Target, a Fido domain-containing protein from Clostridium muellerianum: MKGKVYCEVLKEYKVPSSNDEKAIYLVRYGYVDWYRDGNKRLAVYILMQYNSRIKYINPAHLLVEKDKNGRSDFSRVMKMIGLLMREFKLSDRTK

Starting minibinder, 90 residues: DFEYLSKDSRFYIVIWSLKADRFFILFEDRKTGKHISNYFKSTKNKDGSRSAKIDFELDGEVFTLSFTLSKDKKGKLIDGNDKHIYKKLN

Backbone model:
């Protein structure tokens, strides 16, 4: 039976895009099975969602330009990655 | 661009004001690791501020929040049930 590449989402944060009103970054921690063979690996990955549909082939372009508040999509996504790092102890400096 | 933590440090809230007619809210219960996130519609008040009622359920508890963004870009987050106090971070 063919499995899914993104087979088990353990945590997901949504970050709205500042540039495209219909786009959301999905910042995920979970299992991926790249070859669909049941060999699952933990990863942090980012997907793009448009109109509530995930567009798996669209790269997640983390815009670095700052908006009116001096913040970028990149910084908002990095903050969410930081939350994942803290919760799941993903930093190489934490033992 | 607005971050809050409840006084007991249990609830973490981020509110992003990227659209003229809505706010995007992340509300996380740090005790369970569960959260909600979505757009909530905002309305413009006569004084030029924008407000949203943010109603949701998380783990069987009903939350009612009110967020107001003044025209000078100050954000105020209030618990509609008067059970929690949210302290602005930074």
């Amino acid at each position: 039976m063919k499995g899914k590449v993104y087979c088990e989402v353990l945590k997901e944060y949504k970050v709205p895009s500042s540039n495209d009103e219909k786009a959301i970054y999905l910042v995920r921690y979970g299992y991926v099975d790249w070859y669909r063979d049941g060999n699952k690996r933990l990863a942090v990955y980012i997907l793009m969602q448009y109109n509530s549909r995930i567009k798996y082939i669209n790269p997640a372009h983390l815009l670095v330009e700052k908006d009116k508040n001096g913040r970028s999509d990149f910084s908002r996504v990095m903050k969410m990655i930081g939350l994942l790092m803290r919760e799941f102890k993903l930093s190489d400096r934490t033992k | 661009d607005f971050e809050y933590l409840s006084k007991d440090s249990r609830f973490y809230i981020v509110i992003w004001s990227l659209k003229a007619d809505r706010f995007f809210i992340l509300f996380e219960d740090r005790k369970t690791g569960k959260h909600i996130s979505n757009y909530f519609k905002s309305t413009k008040n006569k004084d030029g501020s924008r407000s949203a009622k943010i109603d949701f359920e998380l783990d069987g508890e009903v939350f009612t929040l009110s967020f107001t963004l003044s025209k000078d870009k100050k954000g105020k987050l209030i618990d509609g049930n008067d059970k929690h106090i949210y302290k602005k971070l930074n």

The site combines a target strand running through K11, Y13 and P16, a helix bearing R76, K79, M80 and L83, and loops carrying E21 and R71. The binder lays a β-sheet across it, with hydrophobic side chains in the middle and charged ones around the rim.

Every structure and binding effect described here is computed, not measured. Each round makes one or more swaps in the template, the best design so far.

## Round 1: H35N

Binder H35, on strand 4, hydrogen-bonds to the backbone of target E12 and rests against target Y13. For the binder carrying H35N, predicted association is favored over the starting design, and this variant becomes the template. Asparagine keeps both interactions, while binder D1 loses its salt bridge to target R76, so the contacts do not explain the gain.

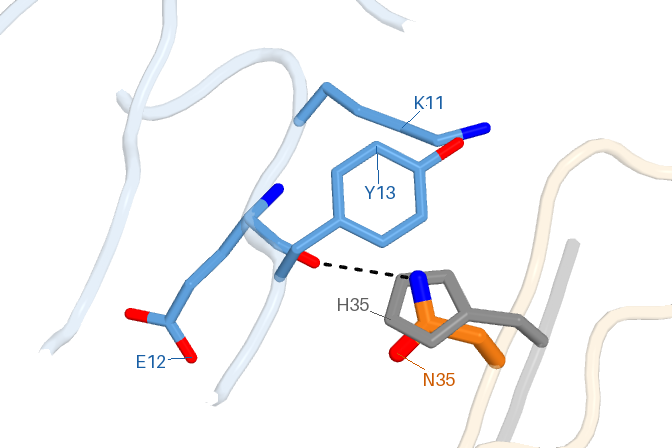
H35N, with the old side chain gray, the new one orange, and target K11, E12 and Y13 blue. Each close-up shows one of several predicted models, with close polar atoms joined by dashes; the text follows the consensus of the predictions, so the two can differ.

## Round 2: Y4F, K19D, N35S

Binder Y4 has no lasting target contact, K19 lies against target E21, and N35 meets target E12 and Y13. Calculations indicate that these swaps strongly disfavor complex formation, and the template stands. No reliable bound arrangement emerges. Aspartate may repel E21, or serine may fall short of E12, but neither swap is isolated.

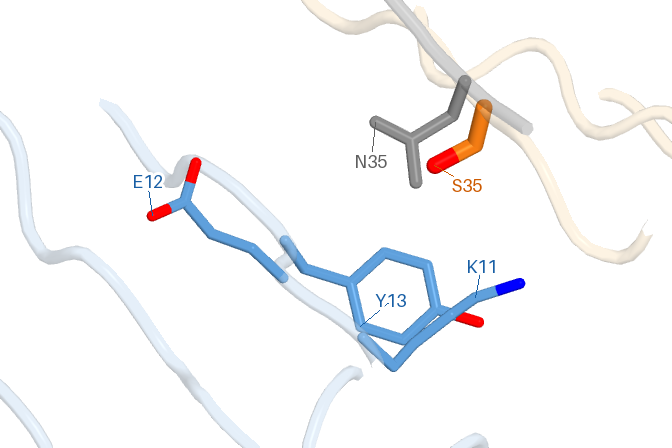
N35S beside target K11, E12 and Y13.

## Round 3: Y12R, F24W, L26R

Binder Y12 touches target L83, F24 covers target K14, P16 and I24, and L26 meets target Y13 and M80. If you make all three swaps, predicted binding goes down, so they are dropped. R12 leaves L83, W24 misses I24, and binder E3 loses its salt bridge to target K79. Arginines probably suit this hydrophobic patch poorly, though tryptophan may share the blame.

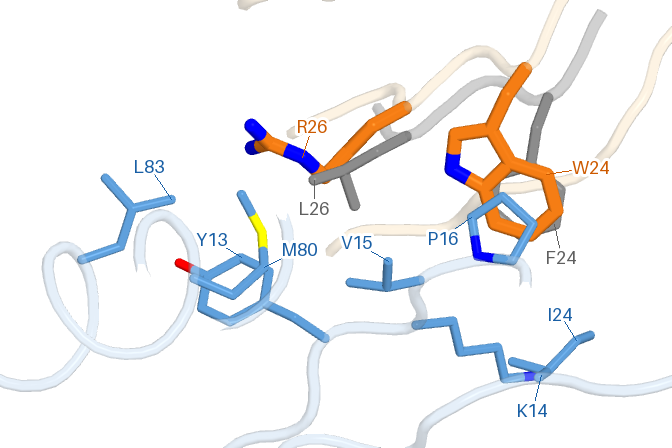
F24W and L26R among target Y13, K14, P16, I24, M80 and L83.

## Round 4: E28P

Binder E28, on strand 3, forms a salt bridge with target K11 and a hydrogen bond with target Y13. With E28P, modelled association is strongly disfavored relative to the template, which stays. The variant cannot be placed with confidence. Proline removes the carboxylate behind both interactions and probably distorts the strand.

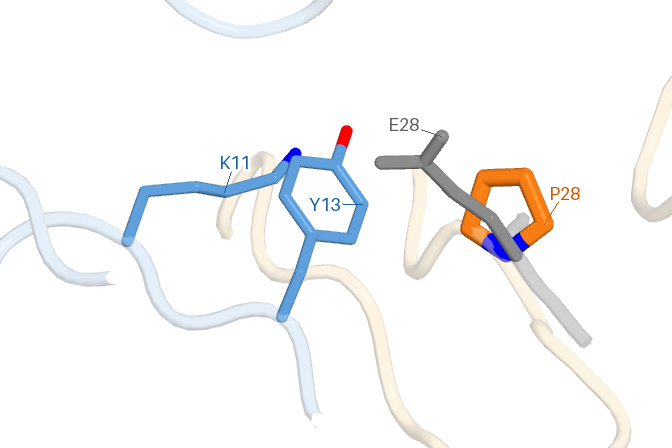
E28P laid onto the earlier design's pose, beside target K11 and Y13.

## Round 5: W16S

Binder W16, on strand 2, nestles against target P16, R76 and M80. Calculations indicate that W16S disfavors complex formation, and it is discarded. Serine only grazes R76, and binder Y12 slips off target L83. So small a side chain likely leaves a gap between the target's strand and helix.

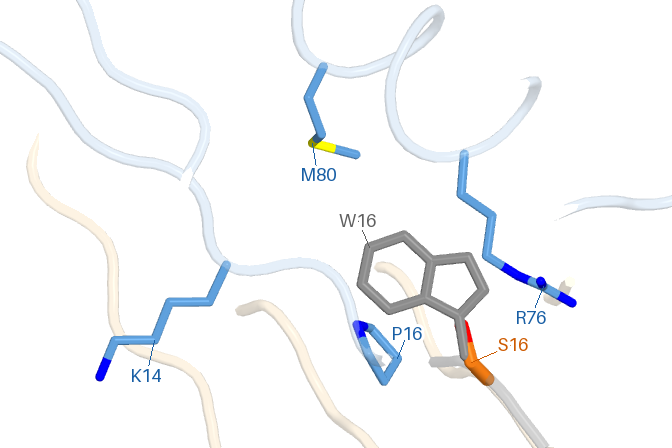
W16S with target K14, P16, R76 and M80.

## Round 6: S37Y

Binder S37, on strand 4, just brushes target K14. If you make S37Y, expected binding falls sharply, so serine stays. No dependable complex is found, perhaps because the ring has no room against the target strand.

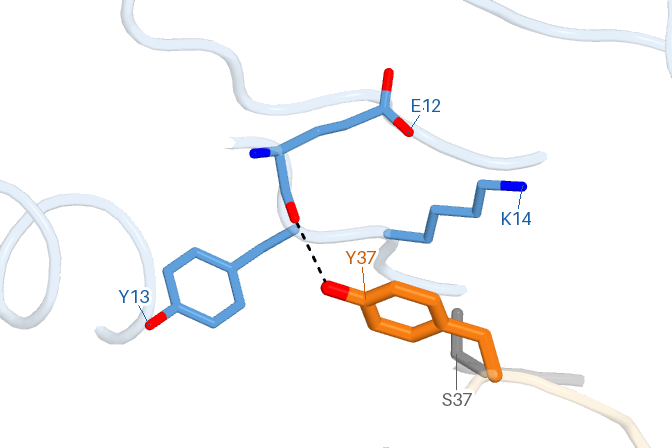
S37Y beside target E12, Y13 and K14.

## Round 7: L18P

Binder L18 reaches from a loop to target P16, S18 and R76. For the binder carrying L18P, predicted association is disfavored, and the template is retained. Proline keeps only the P16 contact. Binder Y39 now touches that target residue too, but apparently cannot make up for leucine's lost reach.

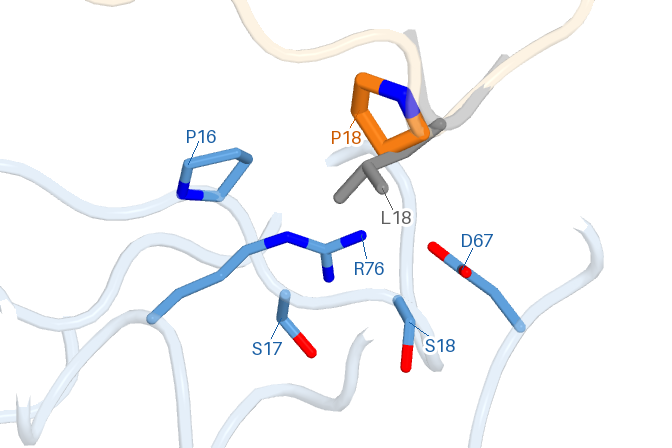
L18P near target P16, S18 and R76.

## Round 8: W16Y

Binder W16 spans target P16, R76 and M80. Calculations indicate that W16Y favors complex formation, and it joins H35N in the template. Tyrosine holds P16 and R76 but gives up M80. Binder D1 shifts its salt bridge from target R71 to R76, and binder S17 gains a backbone hydrogen bond to target N69. The smaller ring may preserve the packing that serine lacks while letting its neighbors settle.

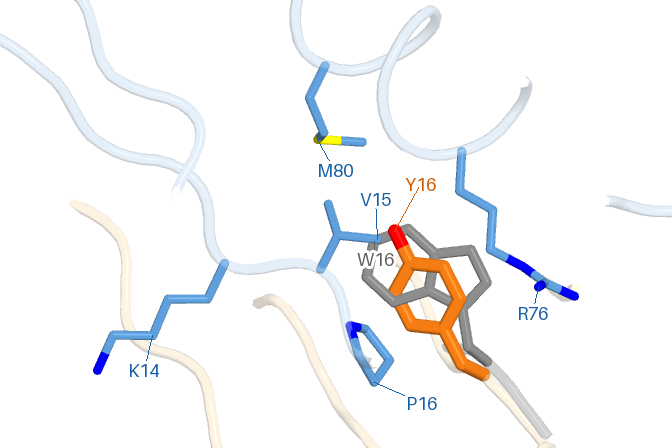
W16Y with target P16, R76 and M80.

## Round 9: R22K

Binder R22, on strand 3, forms a salt bridge with target E21. If you make R22K, predicted binding stays about level, and the template keeps arginine. Lysine forms the same bridge, suggesting that charge matters more here than shape.

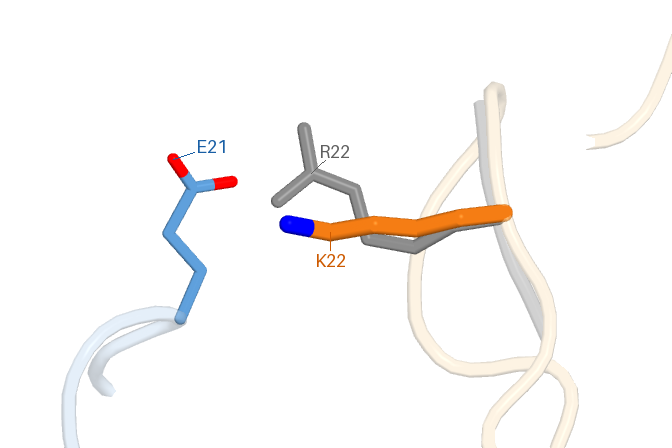
R22K beside target E21.

## Round 10: S17M, I25V, N81D

Binder S17 makes a backbone hydrogen bond to target N69, while binder I25 and N81 have no persistent target partners. With these swaps, computed association is on par with the template, which is kept. M17 merely skims N69, and the other two positions remain out of contact. The hydrogen bond appears dispensable.

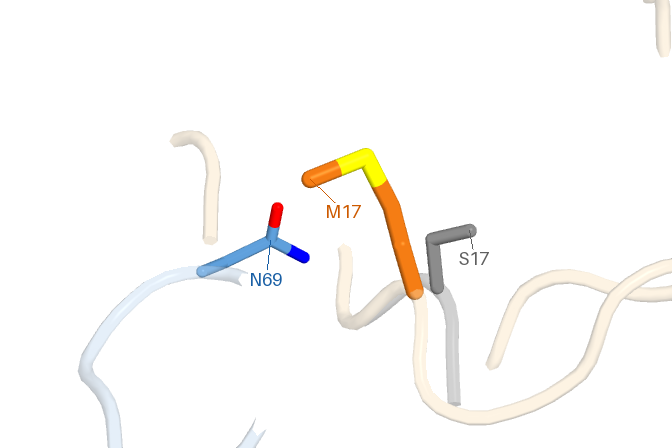
S17M beside target N69.

## Round 11: S66D

Binder S66 sits on strand 7, outside the interface. Calculations indicate that S66D is roughly neutral toward complex formation, and it is not adopted. Aspartate finds no target partner either, which likely explains why the added charge matters little.

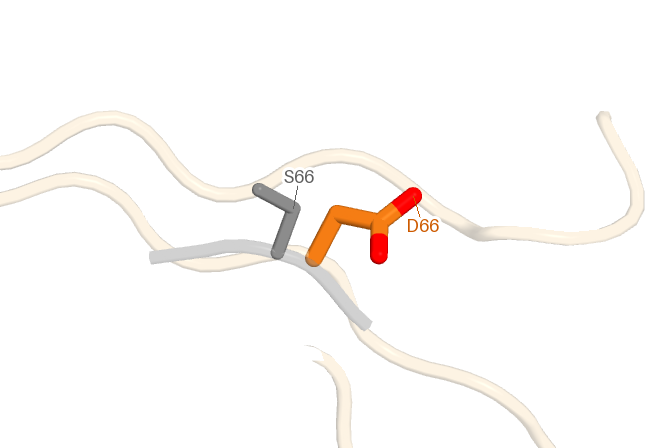
S66D, with no target residue near enough to draw.

## Round 12: F24L

Binder F24, on strand 3, lies across target K14, P16 and I24. If you make F24L, predicted binding drops steeply, so phenylalanine remains. Leucine reaches only P16. Binder S17, L18 and N35 also lose contact with target N69, S18 and Y13, respectively. Hydrophobicity alone seems insufficient: the broad, flat ring probably helps seat the whole sheet.

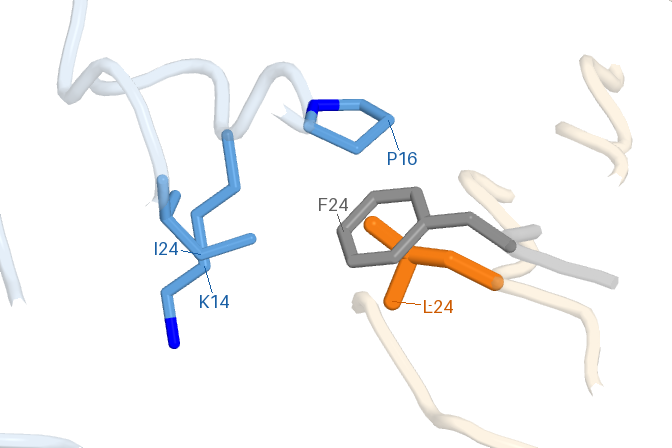
F24L against target K14, P16 and I24.

## Round 13: Y16P

Binder Y16 presses on target P16 and R76. For the binder carrying Y16P, modelled association is heavily disfavored, and the template is unchanged. The new proline touches target P16 and makes a backbone hydrogen bond to R76, but the ring's packing on R76 disappears, as does the bond to target N69. Lost bulk and a disturbed strand are both plausible causes.

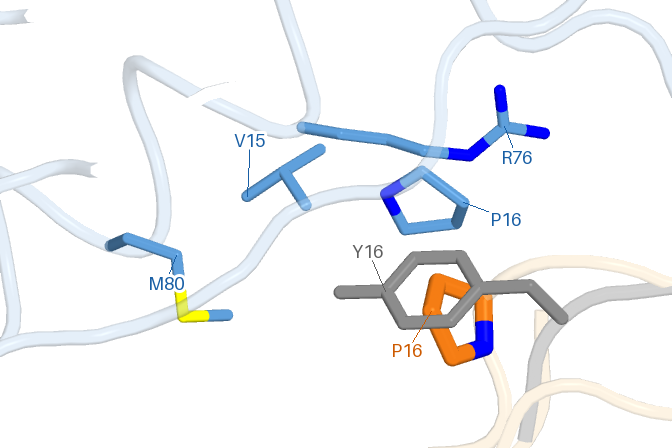
Y16P with target V15, P16, R76 and M80.

## Round 14: E3D, K19M, R22K

Binder E3, on strand 1, lies along target K79 and pairs with its charge. Binder K19 leans on target E21, the salt-bridge partner of binder R22. Calculations indicate that the swaps together favor complex formation, and all three enter the template.

D3 and K22 retain the salt bridges and M19 still touches E21, although binder D21 now sits near that like charge. Since R22K alone is neutral, the gain may come from E3D, K19M or the combination. The contacts offer no clear reason.

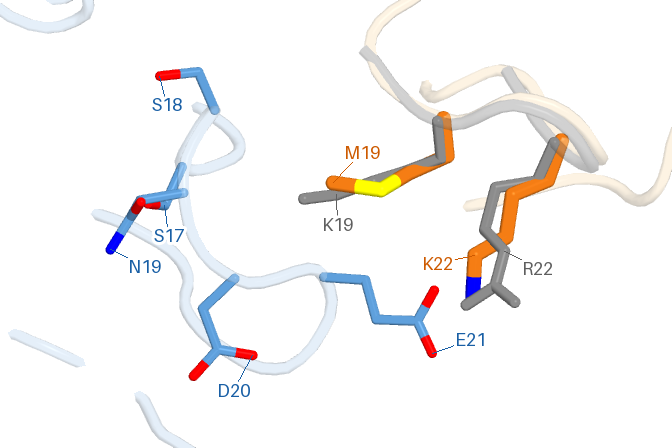
K19M and R22K beside target residues S17 through E21.

## Round 15: D1N, Y12L, K22R

Binder D1 forms salt bridges with target R71 and R76, Y12 covers target L83, and K22 pairs with target E21. If you make these swaps, expected binding goes far down, and none is kept. N1 loses the bridges, L12 hardly reaches L83, and the bond to target N69 goes. R22 still pairs with E21, so the lost charge at position 1, the lost ring at 12, or both are the likelier causes.

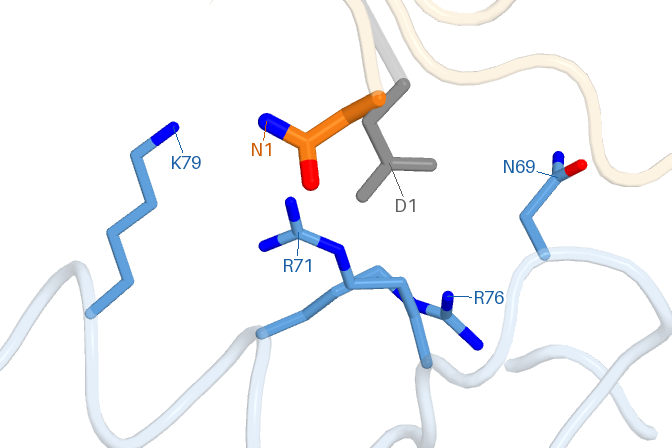
D1N among target N69, R71, R76 and K79.

## Round 16: S17F

Binder S17, in a loop, has its backbone hydrogen bond to target N69. With S17F, predicted association is on par with the template, so serine is retained. Phenylalanine makes only glancing contact with N69, again suggesting that the bond contributes little.

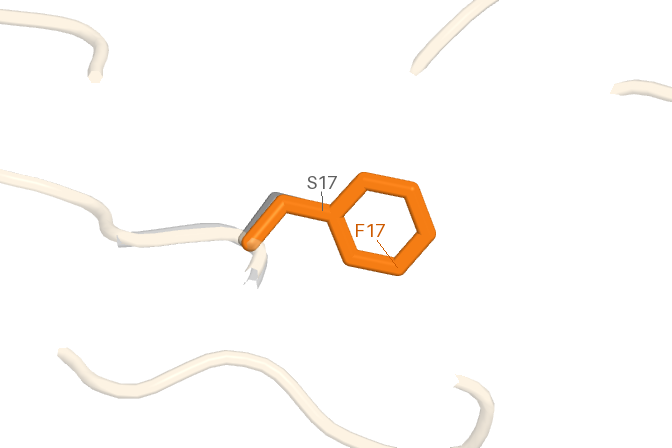
S17F, with no target residue within drawing range.

## Round 17: L26E

Binder L26, on strand 3, rests on target Y13. Calculations indicate that L26E strongly disfavors complex formation, and it is set aside. Glutamate still touches Y13, but binder N35 no longer does, while binder L18 and S37 pick up target R76 and K14, respectively. The likely cost is stripping water from a charge in a hydrophobic patch, which would also fit L26R in round 3.

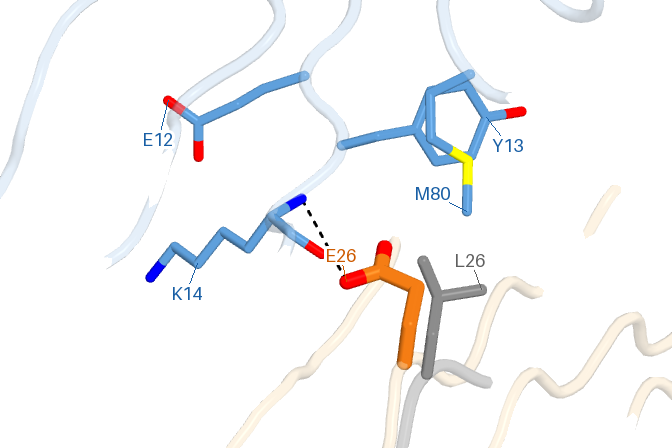
L26E with target E12, Y13, K14 and M80.

## What the target wants

The best design overall comes from round 14. It carries E3D, W16Y, K19M, R22K and H35N, and is predicted to bind far better than the start, with a confidently modelled interface.

Final sequence: DFDYLSKDSRFYIVIYSLMADKFFILFEDRKTGKNISNYFKSTKNKDGSRSAKIDFELDGEVFTLSFTLSKDKKGKLIDGNDKHIYKKLN

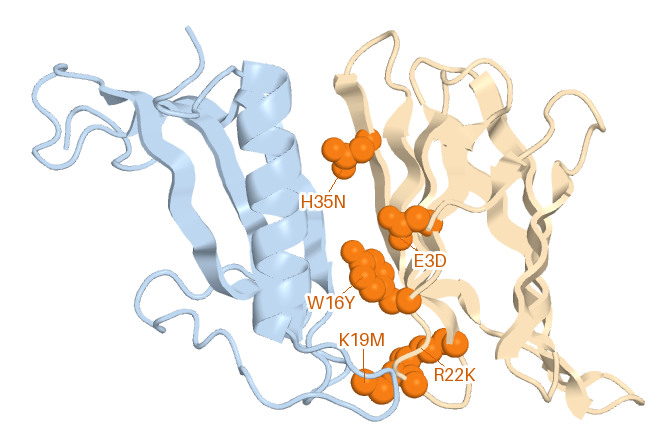
The final complex, with the target pale blue, the binder pale orange and side chains that differ from the start as orange spheres.

The predictions favor a hydrophobic center of well-fitted side chains. Binder position 24 wants phenylalanine over target K14, P16 and I24. Position 16 wants an aromatic ring against target P16 and R76, with tyrosine preferred to tryptophan. Leucines at binder 18 and 26 cover target P16 and Y13. Binder Y12 on target L83 also seems worth keeping, though it is never swapped alone.

At the rim, the favored design pairs complementary charges: acids at binder 1, 3 and 28 face target R71 and R76, K79, and K11, respectively, and lysine or arginine at 22 faces target E21. Asparagine is preferred to histidine at binder 35, beside the backbone of target E12. Binder positions 17, 25, 66 and 81 tolerate the swaps tried.

The predictions argue against proline at binder 16, 18 or 28, losing the ring at 16 or 24, a charge at 26, and a bulky ring at 37.